An antibody Fv against the DNA-binding domain of FeaR

FeaR is a transcriptional activator of Escherichia coli, and the target was its AraC/XylS-type helix-turn-helix domain. The site spanned several helices and their adjoining loops, a surface of mixed charged and nonpolar character.

Target sequence: QKVVTLIDDNIREEILRPEWIAGETGMSVRSLYRMFADKGLVVAQYIRNRRLDFCADAIRHAADDEKLAGIGFHWGFSDQSHFSTVFKQRFGMTPGEYRRK

Starting antibody Fv: VH: QITLKESGPTLVKPTQTLTLTCTFSGFSASSSHFSVSWIRQPPGKALEWLASIEPRDKKFYNPSLKSRLTVTKDTSKNQVVLTMTNMDPVDTATYYCARLRGIYLAYWGQGTLVTVSS VL: DIQMTQSPSSLSTSVGDRVTITCRASQDVVNLLAWYQQKPGKAPKLLIYDATNLYSGVASRFSGSGSGTDFTFTISSLQPEDVATYFCQQAYDDPLTFGQGTKLEIK

Predicted complex (target, then binder):
Amino acid sequence: QKVVTLIDDNIREEILRPEWIAGETGMSVRSLYRMFADKGLVVAQYIRNRRLDFCADAIRHAADDEKLAGIGFHWGFSDQSHFSTVFKQRFGMTPGEYRRK
Amino acid sequence: QITLKESGPTLVKPTQTLTLTCTFSGFSASSSHFSVSWIRQPPGKALEWLASIEPRDKKFYNPSLKSRLTVTKDTSKNQVVLTMTNMDPVDTATYYCARLRGIYLAYWGQGTLVTVSS
Amino acid sequence: DIQMTQSPSSLSTSVGDRVTITCRASQDVVNLLAWYQQKPGKAPKLLIYDATNLYSGVASRFSGSGSGTDFTFTISSLQPEDVATYFCQQAYDDPLTFGQGTKLEIK
Repeated sequence: QKVVTLIDDNIREEILRPEWIAGETGMSVRSLYRMFADKGLVVAQYIRNRRLDFCADAIRHAADDEKLAGIGFHWGFSDQSHFSTVFKQRFGMTPGEYRRK
Repeated sequence: QITLKESGPTLVKPTQTLTLTCTFSGFSASSSHFSVSWIRQPPGKALEWLASIEPRDKKFYNPSLKSRLTVTKDTSKNQVVLTMTNMDPVDTATYYCARLRGIYLAYWGQGTLVTVSS
Repeated sequence: DIQMTQSPSSLSTSVGDRVTITCRASQDVVNLLAWYQQKPGKAPKLLIYDATNLYSGVASRFSGSGSGTDFTFTISSLQPEDVATYFCQQAYDDPLTFGQGTKLEIK
């Protein structure tokens, strides 16, 4: 609960990483990973997937003439190339392809 | 490139205090995702986790050794220091410092053998 | 403390053979388990994380399986460079604990 709220409140921040979350909530990084593992989740993937879902939603609501450049940066990714790669891994297509469908 | 290197004495007498320094590069001691762990391995035996230091200067110690261990961080020097009091011959081991990736020890120093004998 | 028990303690086999090493945790660690390789005089090298995932740069002949308390590490076809000690480590709870290791040799 407290961890999920912290993630949601900081979802756009590049600093939002498992180690930072553990420090902010007063637990070891192992305790944070264990909390998610007990529910069948991996915290690092949870954060990435949540960011990607916001990105996908932003793409769906973008006007036809809006540039998709920087959507990854807006939602907490620090590298456009990395963003495109993990977006494709999650959705089966690049951000540009996703928009055109 | 991430590197870690252990330094300190190789021979210590029983009852003395061991001080080991881990000097690292390729990541910052002031990083919000900083981590360093100390692990030892007696000759021919299993590895044993000693201590970790994590963001917000959080420190975690093996409960069986906690009264003898102190870990500290020097941000300006990119160093982590381990102090272990009241050394005994059973503490003879190779001592490693290591860095986590996620929760696993992905980056290791070369290790330093510390022999405790009269 | 969570005890990690490996089997066998040593193994001698031939190049090309399939190698299997097991690790049992004294309590449920879900999938928070790693496998390491250690050659004489060297630091351990991470091979498998989260019980089944191959770490970056590690040869595909290495694999891991299992969850909960029973875990298996496999080398599909032993190579000469695989002579080493292999051990598991649970990352579920403090203190982090390691198996005693399995020394692998070639006949």

Residues are numbered sequentially along each chain, without an antibody numbering scheme. All structures and binding outcomes here were predicted, and none was measured.

At the start, the heavy-chain loops covered the target from Ile15 to Tyr33, while the light-chain loops met its Arg30, Arg34, Ala37 and Asp38. Each candidate was made from the best design so far and compared with it.

The first candidate carried heavy-chain S52D in CDR-H2, where the serine had only grazed target Arg30. The predicted grip tightened, and the substitution was kept. Heavy-chain Asp52 formed a salt bridge with that arginine, while heavy-chain Glu54 gave up its own and settled against target Ser28. In this setting, the aspartate probably offered a better-placed negative charge.

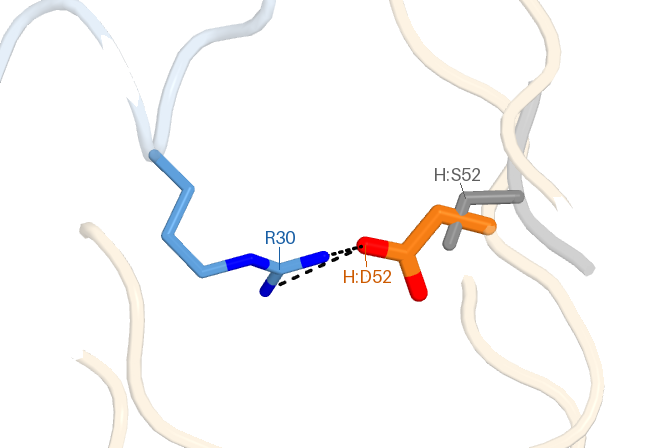
Heavy-chain S52D beside target Arg30, with the old side chain in gray, the new one in orange and the target in blue. Throughout, dashed lines are the polar contacts of just the one model drawn; the description keeps to bonds found in a majority of the models.

The next candidate combined heavy-chain K58M, F60Y and R101H with light-chain N53T. In CDR-H2, the lysine had hydrogen-bonded to the backbone of target Gly26 and the phenylalanine had rested on target Ser28; the other two had no steady contact. Introduced together, the substitutions had little effect on predicted binding and were dropped. The methionine lost the lysine's bond, while the tyrosine gained one to the target's Ser28 backbone, so gains and losses may have cancelled.

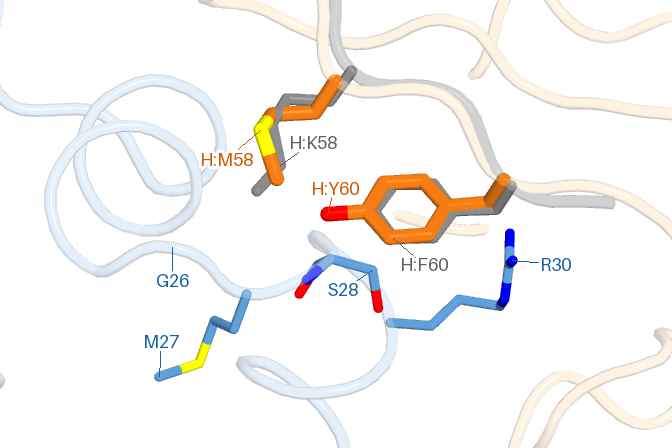
Heavy-chain F60Y and K58M with target Gly26, Met27, Ser28 and Arg30.

Heavy-chain H33R replaced a CDR-H1 histidine that lightly touched target Arg17 and Glu19. The outcome was a loss of predicted binding, and the histidine stayed. The new arginine hydrogen-bonded to the backbone of target Glu19, and the antibody took a different pose. A long, positive side chain may have been hard to accommodate near target Arg17.

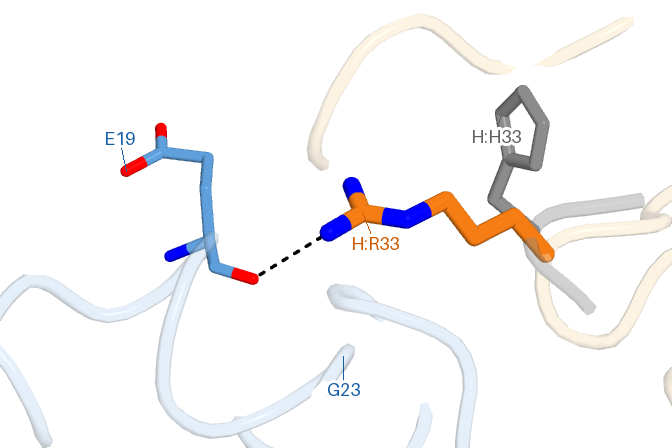
Heavy-chain H33R with target Glu19 and Gly23, the old binder superimposed on the new pose.

Heavy-chain H33Y exchanged the same lightly engaged histidine for a larger aromatic residue. This variant was level in predicted affinity and was not kept. The tyrosine lay against target Ile15 and Arg17, contacts that apparently added little.

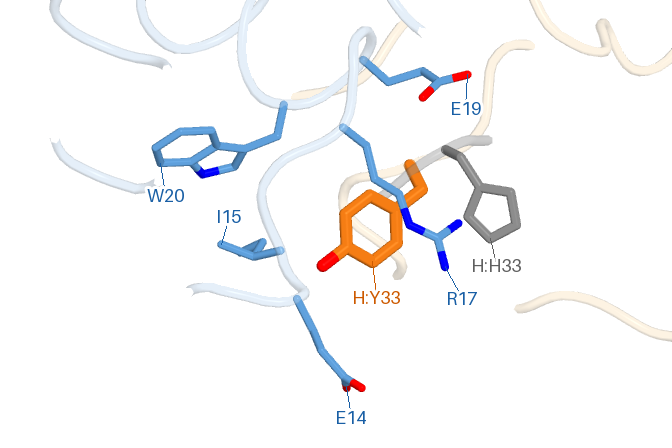
Heavy-chain H33Y with target Glu14, Ile15, Arg17, Glu19 and Trp20.

Heavy-chain S32R and E54S were then joined with light-chain D93K and D94V. The serine had brushed target Ile15, Glu19 and Trp20, and the glutamate had lain against target Ser28 and Val29, bonding to the latter's backbone. The two CDR-L3 aspartates had formed salt bridges with target Arg34 and Arg30, respectively. This combination greatly worsened predicted binding and was discarded. No reliable pose emerged. Removing three acids and adding two bases probably set the binder against the target's arginines, though no single substitution could be blamed.

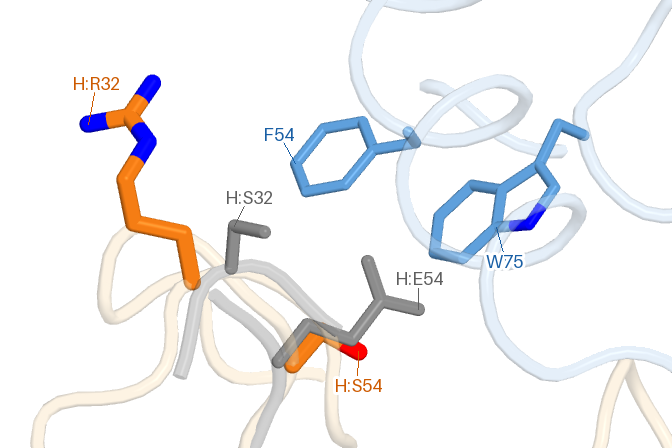
Heavy-chain E54S and S32R with target Phe54 and Trp75, the old binder superimposed on the new pose.

Another candidate carried heavy-chain S32H, P55K, F60Q and I103D. The serine had made only glancing contacts, the proline had rested on target Glu19 and the phenylalanine on target Ser28, and the CDR-H3 isoleucine had packed against target Val29, Arg30 and Tyr33. Against the best design so far, predicted binding was far weaker, and the candidate was dropped. It could not be placed with confidence. Putting a charge into the isoleucine's largely nonpolar seat was a plausible cause, but was not tested alone.

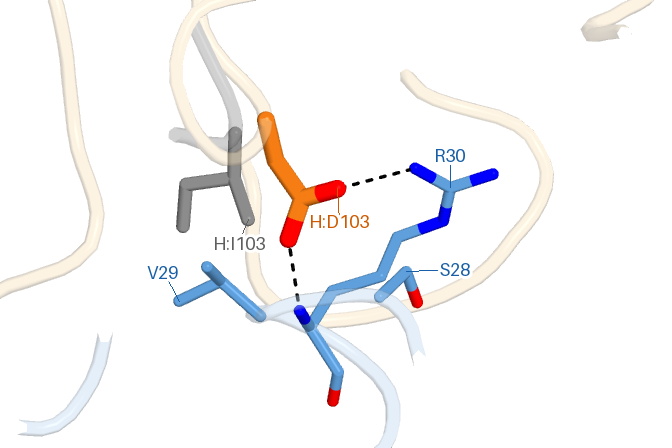
Heavy-chain I103D with target Ser28, Val29 and Arg30, the old binder superimposed on the new pose.

The binder was next altered by heavy-chain F60Y and light-chain V29I, N31G and L96Q. The phenylalanine had contacted target Ser28 and the CDR-L3 leucine target Arg30; in CDR-L1, the asparagine had skimmed target Ala37 and the valine had no steady partner. The modelled grip tightened slightly, and all four were carried forward. The pose shifted, bringing the tyrosine onto target Arg30, which the glutamine only grazed, while the glycine brushed target Val42. Heavy-chain Glu54 left target Ser28 and Val29 to pair with Arg30 again, and the backbone of heavy-chain Gly102 bonded to target Glu19. The benefit may have come from this resettling as a whole.

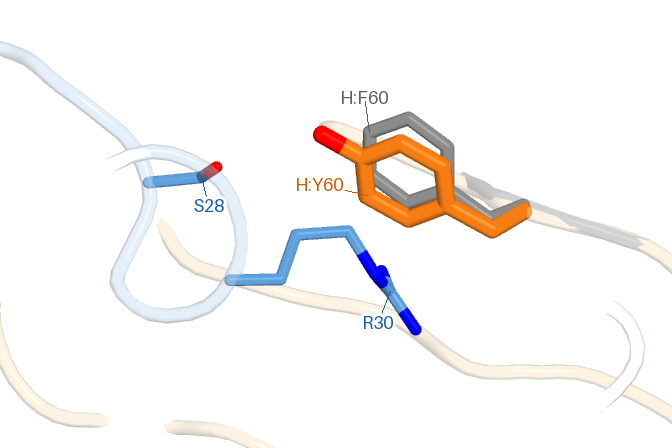
Heavy-chain F60Y with target Ser28 and Arg30, the old binder superimposed on the new pose.

Heavy-chain S31T, D52S and L105I came next, with light-chain N53T. Only the aspartate had held a firm contact, its salt bridge to target Arg30, while the asparagine just reached target Arg48. Once introduced, these substitutions left predicted binding about the same, and they were not retained. The bridge disappeared, as did the packing of heavy-chain Tyr60 on that arginine, but light-chain Thr52 gained a hydrogen bond to target Gln45. That bond, or the other acids around target Arg30, may have made the aspartate dispensable here.

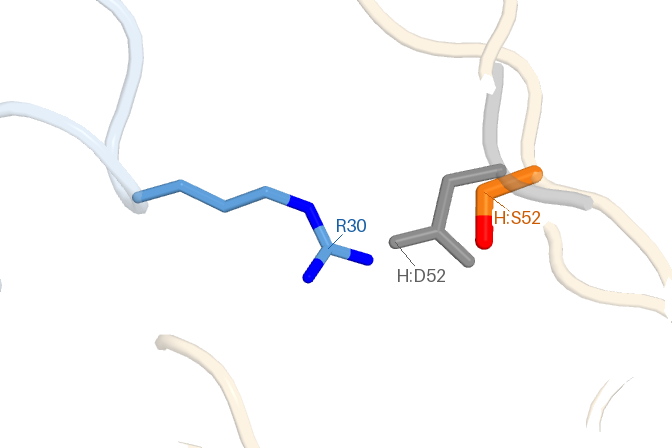
Heavy-chain D52S with target Arg30.

The following candidate grouped heavy-chain S31T, H33Y and K58M with light-chain N53T. The histidine had rested on target Glu19 and the asparagine had grazed target Arg48, whereas the serine and, by now, the lysine lacked steady contacts. The result was a slight gain in predicted binding, and this became the best design so far. The methionine packed against target Met27 and Ser28, while the new tyrosine and threonines made little or no contact. Heavy-chain Glu54 bonded to the backbone of target Val29, and heavy-chain Tyr60 to target Ser28. A closer fit along this loop was a likely reason, although K58M had brought no gain in its earlier combination.

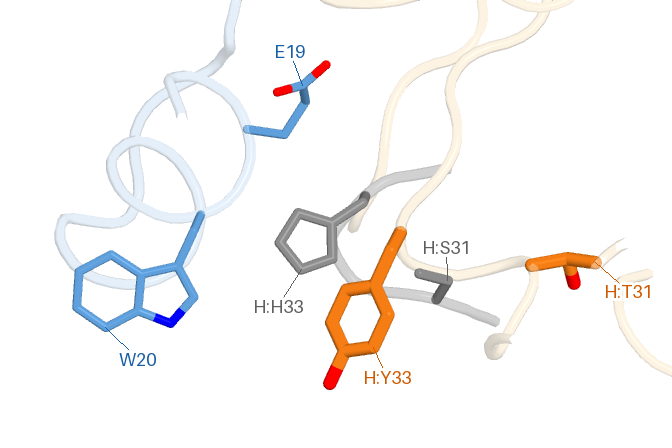
Heavy-chain H33Y and S31T with target Glu19 and Trp20.

Heavy-chain G102D added a side chain to the CDR-H3 glycine whose backbone bonded to target Glu19. The variant lost predicted affinity and was set aside. The aspartate packed against target Tyr33 and hydrogen-bonded to it, but sat close to the negative target Glu19. The pose shifted, and heavy-chain Met58 and Tyr60 lost contacts. Repulsion, perhaps with the loss of glycine's flexibility, probably outweighed the new bond.

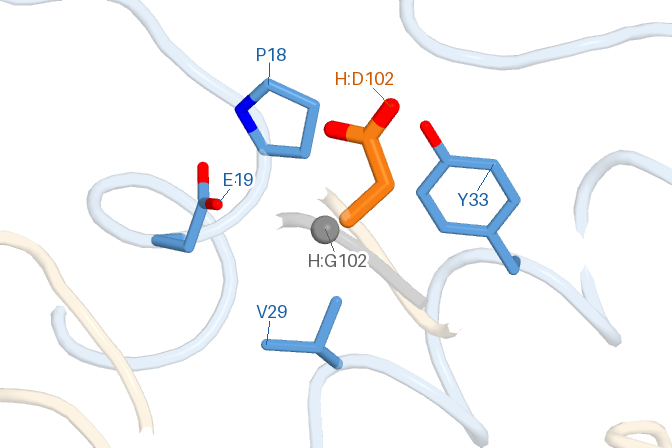
Heavy-chain G102D with target Pro18, Glu19, Val29 and Tyr33.

Heavy-chain D52S, M58R and R101H were tried with light-chain Q96E. The aspartate had paired with target Arg30, which the glutamine touched faintly; the methionine had lain on target Met27 and Ser28, and the arginine near the like-charged target Arg17. Together they worsened predicted binding, and none was kept. The new glutamate bridged to target Arg30 and the new arginine met target Gly26, while the serine and histidine had no steady partners. In the shifted pose, heavy-chain Tyr60 and Gly102 lost their contacts. The replacement salt bridge apparently could not make up for the disturbed fit.

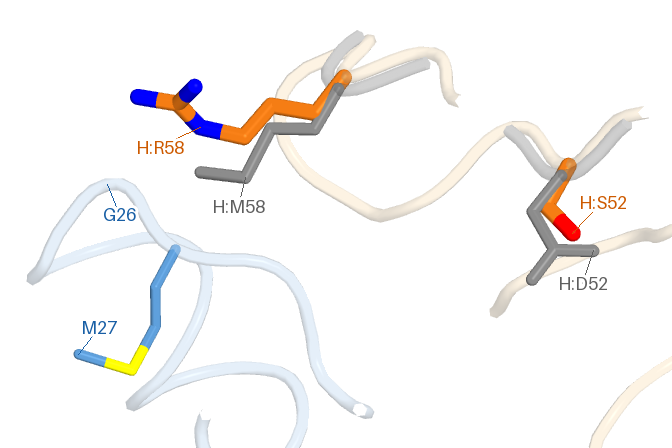
Heavy-chain M58R and D52S with target Gly26 and Met27, the old binder superimposed on the new pose.

A further candidate joined heavy-chain R56M and M58L with light-chain D50Y and T52N. The arginine had touched target Gly26 and bonded to the backbone of target Met27, beside the methionine's contacts. In CDR-L2, the aspartate had packed against target Val42 and bonded through its backbone to target Gln45, which the threonine grazed. Compared with the best design so far, computed binding was far weaker, and the set was rejected. With no dependable pose, the contacts could not explain the loss.

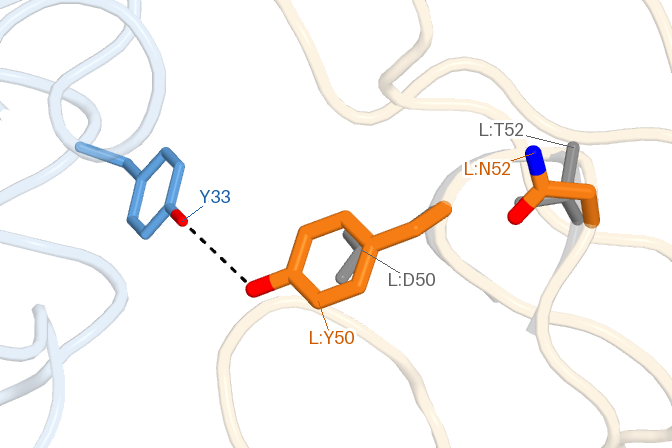
Light-chain D50Y and T52N with target Tyr33, the old binder superimposed on the new pose.

The binder was then altered by heavy-chain R101H alone, replacing the CDR-H3 arginine near target Arg17. Its predicted grip stayed much as it was, and the arginine was retained. The histidine hydrogen-bonded to target Arg17 and heavy-chain Tyr33 gained packing, but light-chain Asp50 and Tyr92 lost their backbone bonds to target Gln45 and Arg34. Relief on one side may have been paid for on the other.

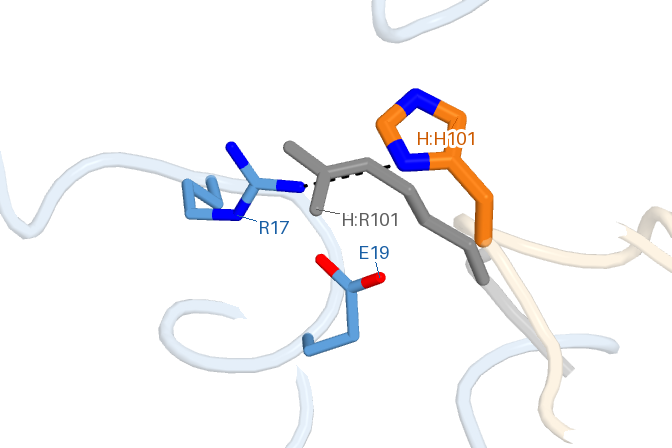
Heavy-chain R101H with target Arg17 and Glu19.

Heavy-chain Y60N and I103M were combined with light-chain D50Y and D93Q. The tyrosine had engaged target Ser28 and Arg30, and the isoleucine target Val29, Arg30 and Tyr33. Light-chain Asp50 had met target Val42 and Gln45, and light-chain Asp93 had paired with target Arg34. In this binder, the substitutions severely impaired predicted binding and were discarded. The methionine lay on target Arg30, Tyr33 and Arg34, and the new tyrosine on target Tyr33 and Val42, but the asparagine and glutamine scarcely reached the two arginines. The new packing probably failed to replace the lost salt bridge and the contacts of heavy-chain Tyr60.

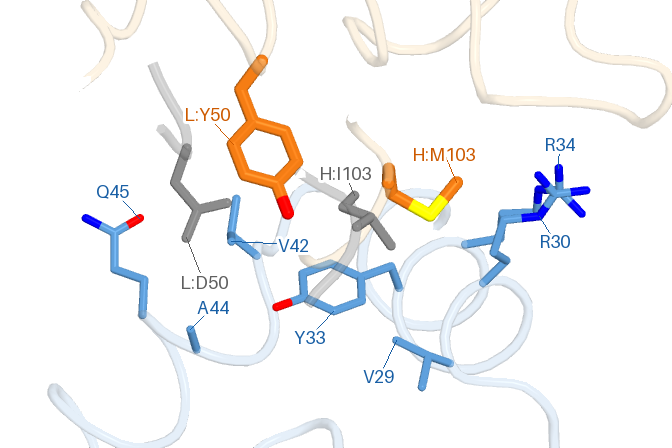
Heavy-chain I103M and light-chain D50Y with target Val29, Arg30, Tyr33, Arg34, Val42, Ala44 and Gln45.

The best design overall was the ninth candidate, which had accumulated heavy-chain S31T, H33Y, S52D, K58M and F60Y and light-chain V29I, N31G, N53T and L96Q. It was predicted to bind far better than the start, with moderate confidence in the modelled interface.

Final antibody Fv: VH: QITLKESGPTLVKPTQTLTLTCTFSGFSASTSYFSVSWIRQPPGKALEWLADIEPRDMKYYNPSLKSRLTVTKDTSKNQVVLTMTNMDPVDTATYYCARLRGIYLAYWGQGTLVTVSS VL: DIQMTQSPSSLSTSVGDRVTITCRASQDIVGLLAWYQQKPGKAPKLLIYDATTLYSGVASRFSGSGSGTDFTFTISSLQPEDVATYFCQQAYDDPQTFGQGTKLEIK

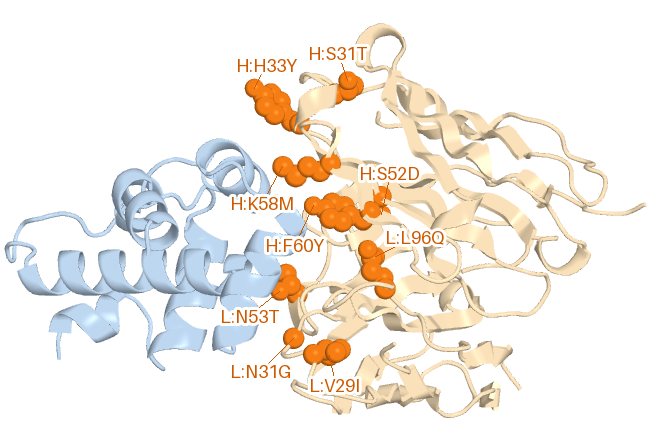
The whole final complex, with the target in pale blue, the binder in pale orange and the side chains that differ from the start as orange spheres.

The predictions favored a binder that met the target's Arg30 and Arg34 with acids: heavy-chain Asp52 and Glu54 and light-chain Asp94 for the first, and light-chain Asp93 for the second. Only heavy-chain Asp52 was tested alone, and its value appeared to depend on its surroundings. The favored design also kept nonpolar heavy-chain Ile103 against target Val29, Arg30 and Tyr33, and fitted heavy-chain Arg56, Met58 and Tyr60 along the target from Gly26 to Arg30 through packing and hydrogen bonds. Light-chain Val30, Leu32, Asp50 and Tyr92 covered the adjoining surface out to target Gln45.

The predictions disfavored an acid in place of heavy-chain Gly102, next to target Glu19, and an arginine at heavy-chain position 33, where histidine and tyrosine served about equally. The largest predicted losses came with combinations that removed light-chain acids or replaced heavy-chain Ile103, so those residues were best left in place, although their separate contributions remained unresolved.